# Nanobody replacements at the interface with Acetobacter YjgF

The target is the translation initiation inhibitor YjgF from Acetobacter.

Target sequence: MTQKQQADRALVKQHTPHLKHITGGFVLSGITAPHIKGLDMAEQCRAALEQGVELLAKQGHALHDVTHILCTVADAENFPSCFPVFRQFFPSISPTMTLMWLKDAPSSQPKIIFELVVQEEMLEAQEEDYAF

Starting nanobody (both chains numbered sequentially, with no antibody scheme): QVQLVESGGGLVQAGGTLKLSCAASGSISNIYSMAWYRQAPGKQRELVASIGPLDRTNYADSVKGRFTISKDNAENTLYLRMNSLKPEDTAVYYCKAEKFGFTELEDYWGQGTQVTVSS

The two are predicted to dock like this:
């Protein structure tokens, strides 16, 4: 799947949180700020992670159980503004992360969308795409 | 944990061309941006050119139209092609990488390569 195809899928897909079971855990997908109008990158990031905390709690989990994060980012130049938010929400651990940069995203697109992976049993690792 | 090694500097006549290379190695996943900086004697280190997400580039006004930043992801190498060099371009040129360390950008610097432009 090319970066354009991934971006198109993210733009078409509804930004509604949903849970998917996987071997040894689950994935919470579609995590965004519930309201994005007027919010900058850091504000959307904070609102999205606050929603993630609530959704994880409904599954009996917390952010410290998250093993991998996929971030889909529509405002790549402002992504570093999220670092204080990440420090607040992940003060003692660093999950692994995959970043997807969206090109030409409209203003109606959330600036950041999270998938949070909780995997209780580590499978034999396939190298995730860590390269920029 | 990221090693940056510059090469390609040297002495060149005004109006000449040089191509600088910066080979990146080590833990080079999650590099957010790369850049060239320069520092002339008695001056502050200044940004020359940068390349960031989606290959977006930025150039100092003093080098626009003369210098070109590029990268080769297969070789993990950043380049700076410098055309129409002037004595004012004389400086030590440094390669910089900003690596995404989850909660902060971590800066890595090369050792620098000297560029000297004679009149």
């Amino acid at each position: 799947m090319t970066q354009k195809q991934q971006a198109d899928r993210a733009l078409v897909k509804q930004h509604t949180p949903h849970l998917k079971h996987i071997t040894g855990g689950f994935v919470l997908s579609g995590i965004t700020a519930p309201h994005i109008k007027g919010l900058d990158m850091a504000e959307q990031c904070r609102a999205a992670l606050e929603q993630g905390v609530e959704l994880l709690a409904k599954q009996g989990h917390a952010l410290h159980d998250v093993t991998h994060i996929l971030c889909t980012v529509a405002d790549a130049e402002n992504f570093p503004s999220c670092f204080p938010v990440f420090r607040q929400f992940f003060p003692s651990i660093s999950p692994t992360m995959t970043l997807m940069w969206l090109k030409d995203a409209p203003s109606s697109q959330p600036k950041i969308i999270f998938e949070l992976v909780v995997q209780e049993e580590m499978l034999e690792a396939q190298e995730e795409d860590y390269a920029f | 944990q990221v090693q940056l090694v510059e090469s390609g500097g040297g002495l060149v006549q005004a109006g000449g061309t040089l191509k600088l290379s910066c080979a990146a190695s080590g833990s080079i996943s999650n590099i957010y941006s790369m850049a060239w900086y320069r520092q002339a004697p008695g001056k502050q280190r200044e940004l020359v050119a940068s390349i960031g997400p989606l290959d977006r580039t930025n150039y100092a006004d003093s080098v626009k139209g003369r210098f070109t930043i590029s990268k080769d992801n297969a070789e993990n190498t950043l380049y700076l092609r410098m055309n129409s060099l002037k004595p004012e371009d004389t400086a030590v040129y440094y390669c910089k990488a900003e690596k995404f360390g989850f909660t902060e950008l971590e800066d890595y610097w090369g050792q620098g390569t000297q560029v000297t432009v004679s009149s």

All structures and binding changes described here are computational predictions, not experimental observations.

## 1. L54I/T103L

The nanobody mutant L54I/T103L comes out behind in the prediction, so the starting design remains the baseline. There, binder L54 in CDR2 rests against target W101 and K103, while T103 in CDR3 meets target F86 and R87. The mutant cannot be placed reliably, so contacts do not show which replacement hurts.

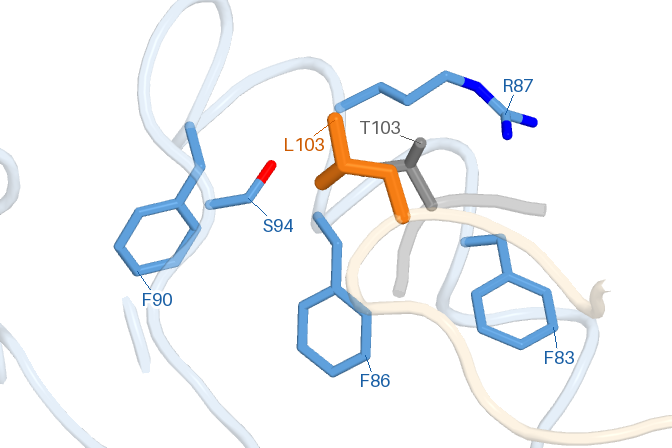
T103L near target F83, F86 and R87, with the old side chain gray, the new one orange and target residues blue. Dashes in these pictures mark polar contacts in a single prediction; only those that persist from model to model count as bonds in the text.

## 2. L54S/F100L/L105N

L54S/F100L/L105N is disfavored by the calculation. In the baseline, binder F100 lies against target F79, F83, M97 and L99, and binder L105 covers target P80 and F83. Making two contacting leucines polar could cost hydrophobic burial, but there is no dependable model of this complex to check.

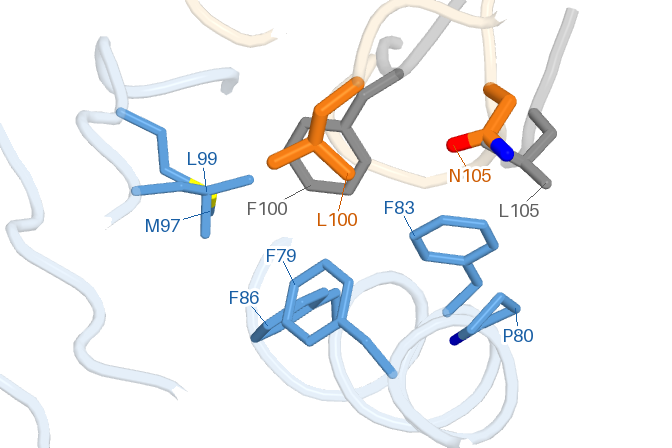
F100L and L105N beside target F79, P80, F83, M97 and L99.

## 3. L54D/F102L/E104Q

Computed binding goes down with L54D/F102L/E104Q. Binder F102 normally sits among target I69, F90, S94, P95 and M97, whereas E104 only grazes the target. Leucine may underfill that largely nonpolar pocket, and aspartate may suit target W101 poorly, though the mutant's placement is too uncertain to tell.

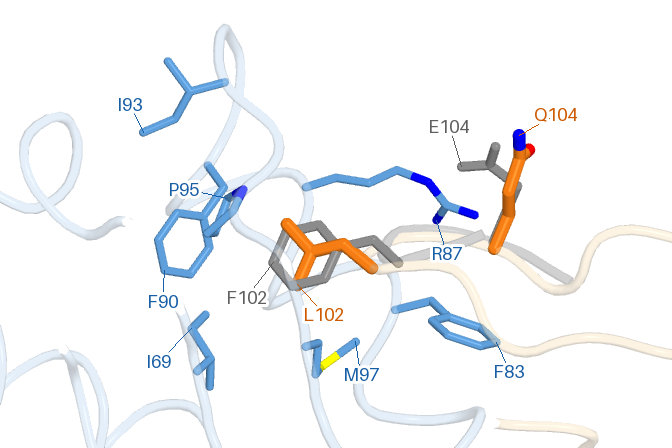
F102L and E104Q with target I69, F83, R87, F90, P95 and M97.

## 4. F100L/T103V

F100L/T103V comes out far ahead in the prediction and becomes the baseline. Binder L100 keeps target F79 and L99 but gives up F83 and M97. Binder V103 retains the packing against target F86 and R87, along with the backbone hydrogen bond to R87.

The nanobody also shifts, and its CDR1 residue Y32 gains a hydrogen bond to the backbone of target E77. A smaller side chain at 100 may let the loops settle better, although the two replacements are not separated here.

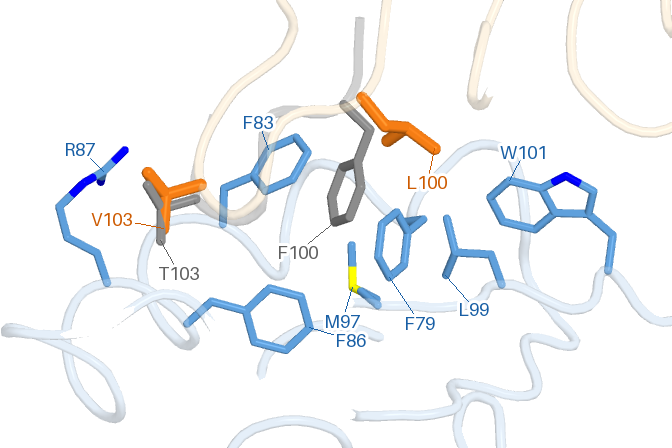
F100L and T103V among target F79, F83, F86, R87 and L99.

## 5. V103T/E104D

With V103T/E104D, computed binding is essentially unchanged, and the baseline stays. Threonine is shaped like valine and makes the same contacts with target F86 and R87, while either acid at binder 104 merely brushes target F83. This hints that the previous gain owes more to F100L than to T103V.

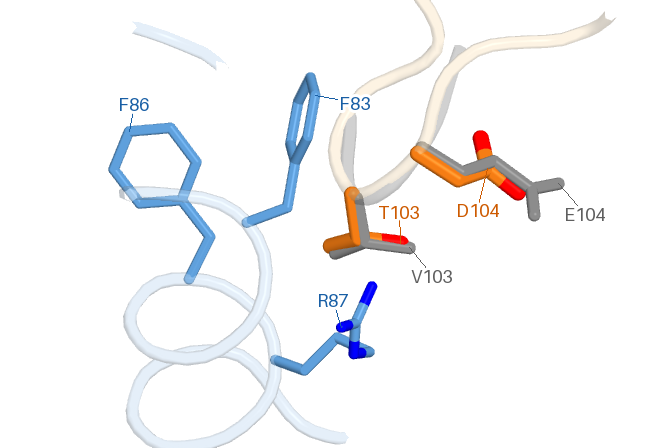
V103T and E104D next to target F83, F86 and R87.

## 6. G101L/V103I

G101L/V103I is predicted to destabilize the complex substantially. Binder L101 finds no lasting partner, and although I103 adds target F83, binder F102 loses a contact it has with target F86 in the baseline. Removing glycine may restrict the CDR3 backbone, or the larger isoleucine may crowd its neighbor.

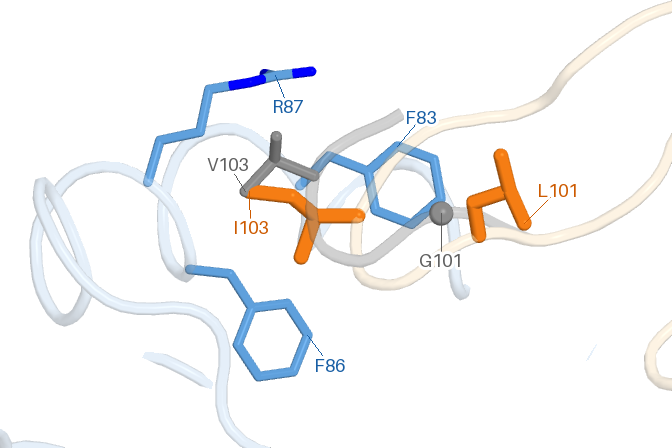
G101L and V103I with target F83, F86 and R87.

## 7. P53V/V103S

The calculation favors P53V/V103S, and both replacements carry forward. Binder V53 lets go of target A76 but stays on W101. Binder S103 trades target F86 for F83 and keeps the backbone hydrogen bond to R87, while binder L100 now reaches target W101. That added nonpolar packing may explain the gain, though neither replacement can be credited alone.

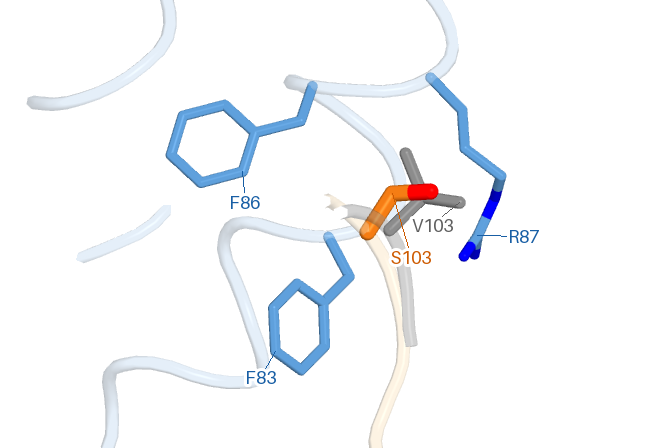
V103S beside target F83, F86 and R87.

## 8. E104Y/L105F

E104Y/L105F scores far below the baseline in the prediction. Binder Y104 still only skims target F83, and F105 meets the same target residues as leucine, P80 and F83. These contacts do not explain the drop, but the nanobody moves, suggesting that the added rings disturb its fit.

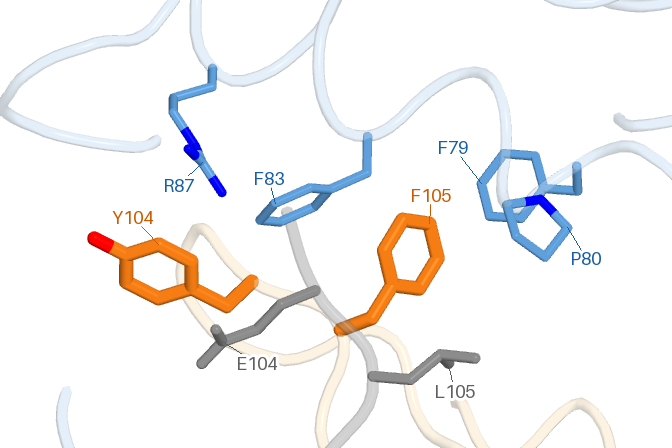
E104Y and L105F near target F79, P80, F83 and R87.

## 9. V53P/S103T

V53P/S103T, which restores two starting residues, comes out behind in the prediction. Binder P53 recovers target A76 and T103 returns from target F83 to F86, but binder L100 loses target W101. This mirrors mutant 7 and supports the inference that the leucine's contact with the tryptophan is useful.

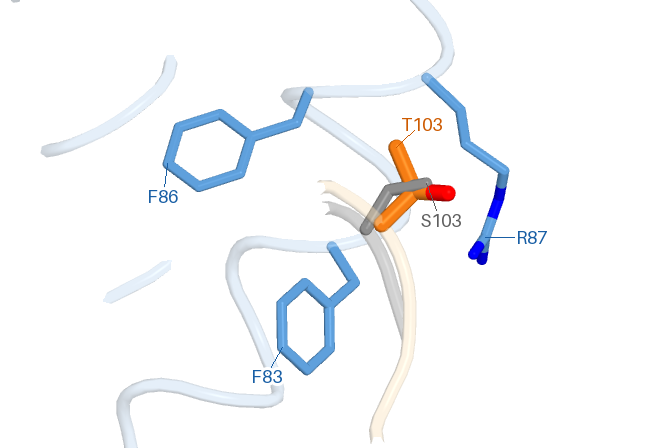
S103T alongside target F83, F86 and R87.

## 10. Y32H/E104I/L105Y

Computed binding goes down sharply with Y32H/E104I/L105Y. In the baseline, binder Y32 hydrogen-bonds to the backbone of target A76 and E77 and leans on P80 and W101. The shorter histidine may not span that site, and tyrosine may be too bulky at binder 105. No trustworthy arrangement emerges to test either idea.

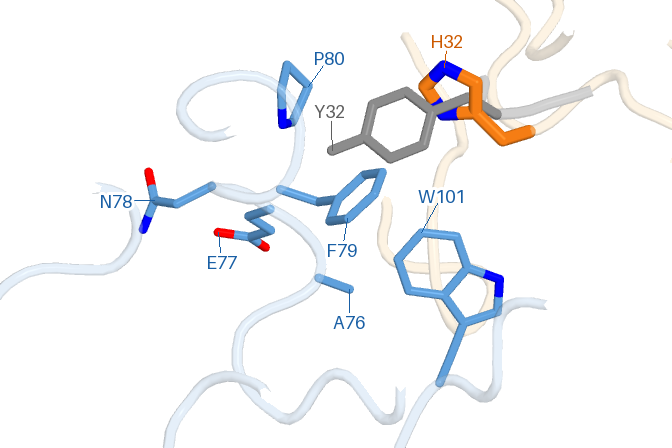
Y32H, overlaid on the baseline pose, with target A76, E77, P80 and W101.

## 11. G52L/L54V/N58K

G52L/L54V/N58K is predicted to stabilize the complex and becomes the baseline. Two CDR2 positions that had no consistent partner now engage: binder L52 packs against target A76 and E77, and K58 forms a salt bridge with target E77. Binder V54 keeps target W101 and exchanges K103 for A76.

Nearby, binder Y32 adds packing on target A76, and binder D55 pairs with target K103. The gain plausibly combines closer nonpolar packing with complementary charges, and it belongs to the replacements as a group.

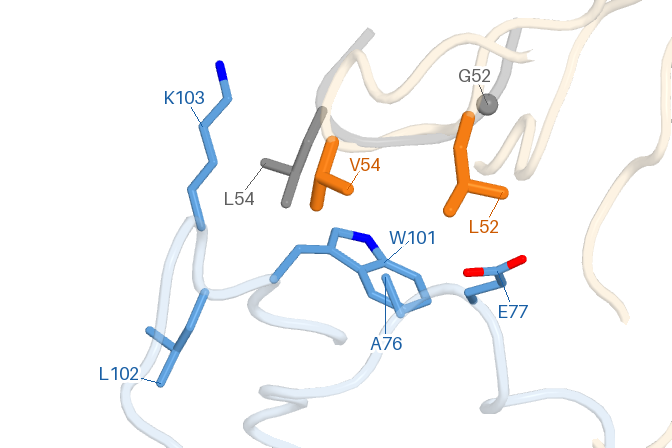
G52L and L54V facing target A76, E77, W101 and K103.

## 12. Y32R/L105I

Y32R/L105I is strongly disfavored by the calculation. Binder R32 keeps the hydrogen bond to the target E77 backbone but loses both its bond and its packing with A76. Binder I105 loses target F83, and binder V54 loses target W101. New contacts from binder N30 to target M97 and L99 apparently cannot replace the fit of the tyrosine ring and the leucine.

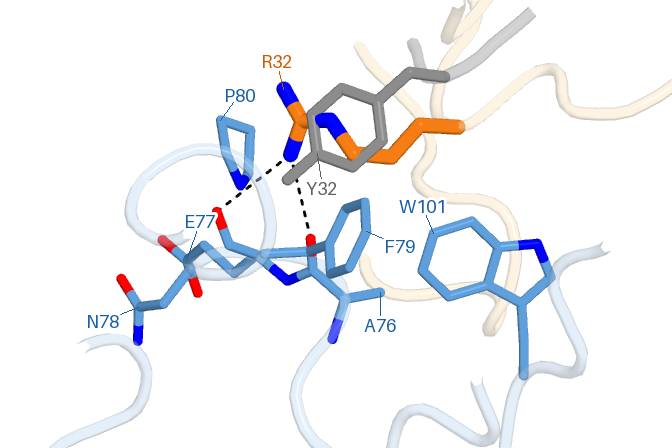
Y32R near target A76, E77, P80 and W101.

## 13. K58Y/F102I/E104F

K58Y/F102I/E104F comes out far behind in the prediction. It removes the binder lysine that pairs with target E77 and the ring that fills the pocket around target F86, F90 and M97. Either loss could matter, as could the bulk at binder 104, but the modelled placement is too doubtful to distinguish them.

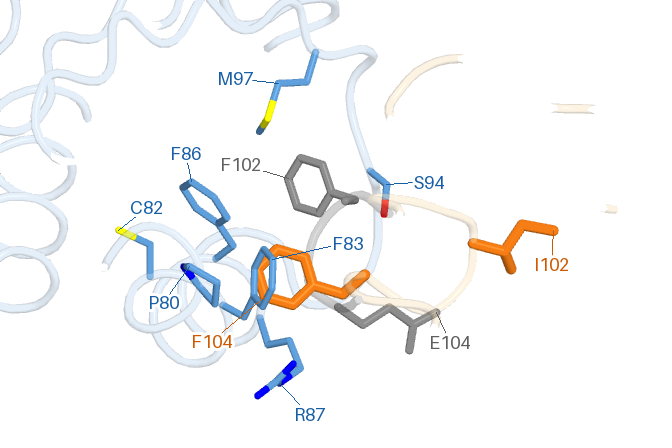
F102I and E104F, superimposed on the baseline pose, with target F83, F86, R87, S94 and M97.

## 14. D55R/F102Y

For D55R/F102Y, computed binding goes down steeply. Binder R55 puts a positive charge near target K103, and the salt bridge disappears. Binder Y102 touches target S94 and hydrogen-bonds to its backbone but leaves the rest of the pocket, perhaps because a hydroxyl is costly to bury there. Binder L100 and S103 also lose target F83.

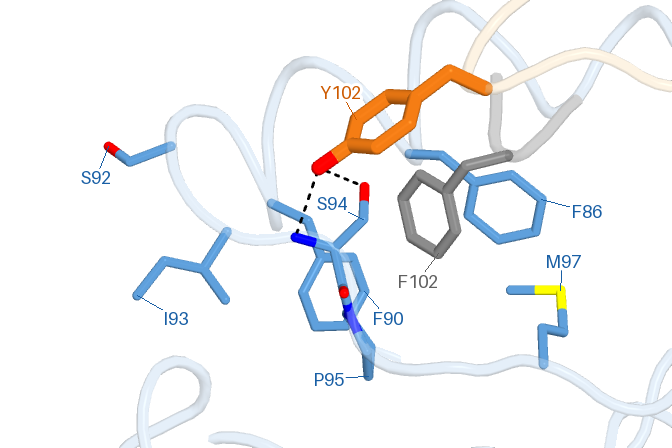
F102Y among target F86, F90, S94, P95 and M97.

## 15. F102I/S103T

F102I/S103T scores below the baseline in the calculation. Binder I102 makes only glancing contact with target F83 and S94, suggesting that it is too short for the pocket. Binder T103 again takes target F86 over F83, binder L100 loses target F83, and the salt bridge from binder D55 to target K103 breaks. S103T also appears in mutant 9, so it may share responsibility.

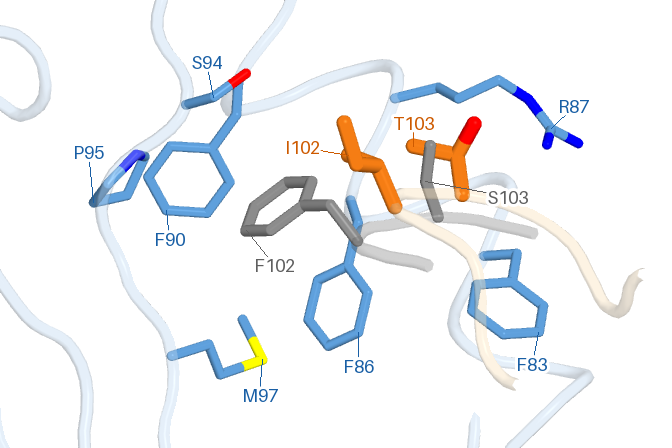
F102I and S103T with target F83, F86, R87, F90 and S94.

## 16. R56K/S103N

R56K/S103N comes out about level in the prediction and is not carried forward. Binder K56 preserves the salt bridge to target E77. Binder N103 packs against target F83 and R87 as serine does, with the same backbone hydrogen bond. Positive charge seems sufficient at 56, and 103 appears to accept more than one small polar side chain.

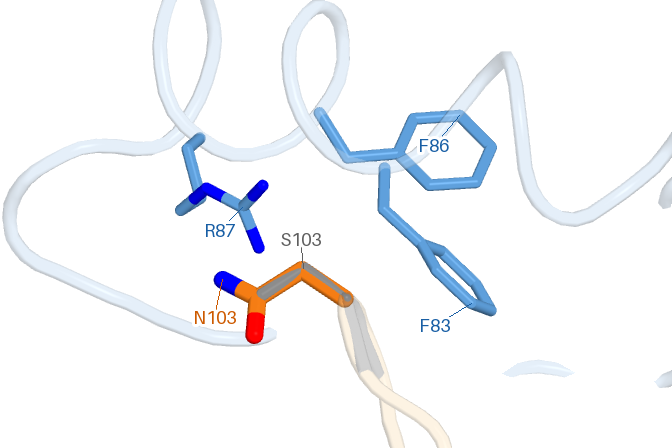
S103N next to target F83, F86 and R87.

## 17. L100D/L105V

L100D/L105V is predicted to destabilize the complex greatly. In the baseline, binder L100 sits among target F79, F83 and W101, where an aspartate would probably shed water without finding a countercharge. Valine at binder 105 may also fall short of target P80 and F83. Both are inferences, as the mutant has no reliable bound model.

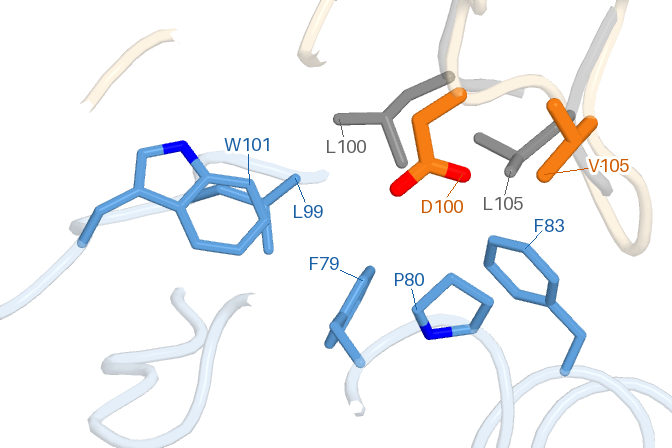
L100D and L105V, laid over the baseline pose, with target F79, P80, F83 and W101.

## What this target wants from a binder

The best design is mutant 11, which carries G52L/P53V/L54V/N58K/F100L/T103S relative to the start. It comes out far ahead of the start in the prediction, with a confidently modelled interface.

Final sequence: QVQLVESGGGLVQAGGTLKLSCAASGSISNIYSMAWYRQAPGKQRELVASILVVDRTKYADSVKGRFTISKDNAENTLYLRMNSLKPEDTAVYYCKAEKLGFSELEDYWGQGTQVTVSS

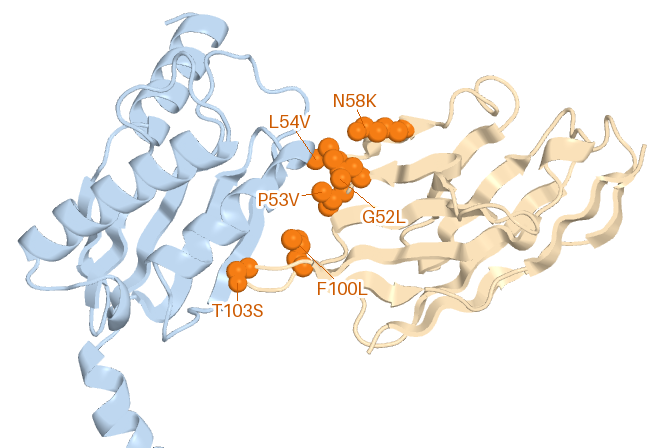
The final complex, with the target pale blue, the binder pale orange and side chains that differ from the start as orange spheres.

In binder CDR3, the predictions favor well-fitted hydrophobic side chains: L100 against target F79, F83 and W101, F102 in the pocket lined by target I69, F86, F90, S94, P95 and M97, and L105 over target P80 and F83. Binder 103 does well as serine or asparagine, with a backbone hydrogen bond to target R87.

Around target A76 and W101, they favor binder Y32, which combines ring packing with hydrogen bonds to the target backbone, and the aliphatic L52, V53 and V54. Matching charges complete the site, with positive residues at binder 56 and 58 for target E77 and an acid at binder 55 for target K103.

The cautions come from combined replacements, so each is tentative. The predictions argue against a charge at binder 100, bulk at 101, aromatic rings at 104 or 105, a reversed charge at 55, and replacing Y32 or F102.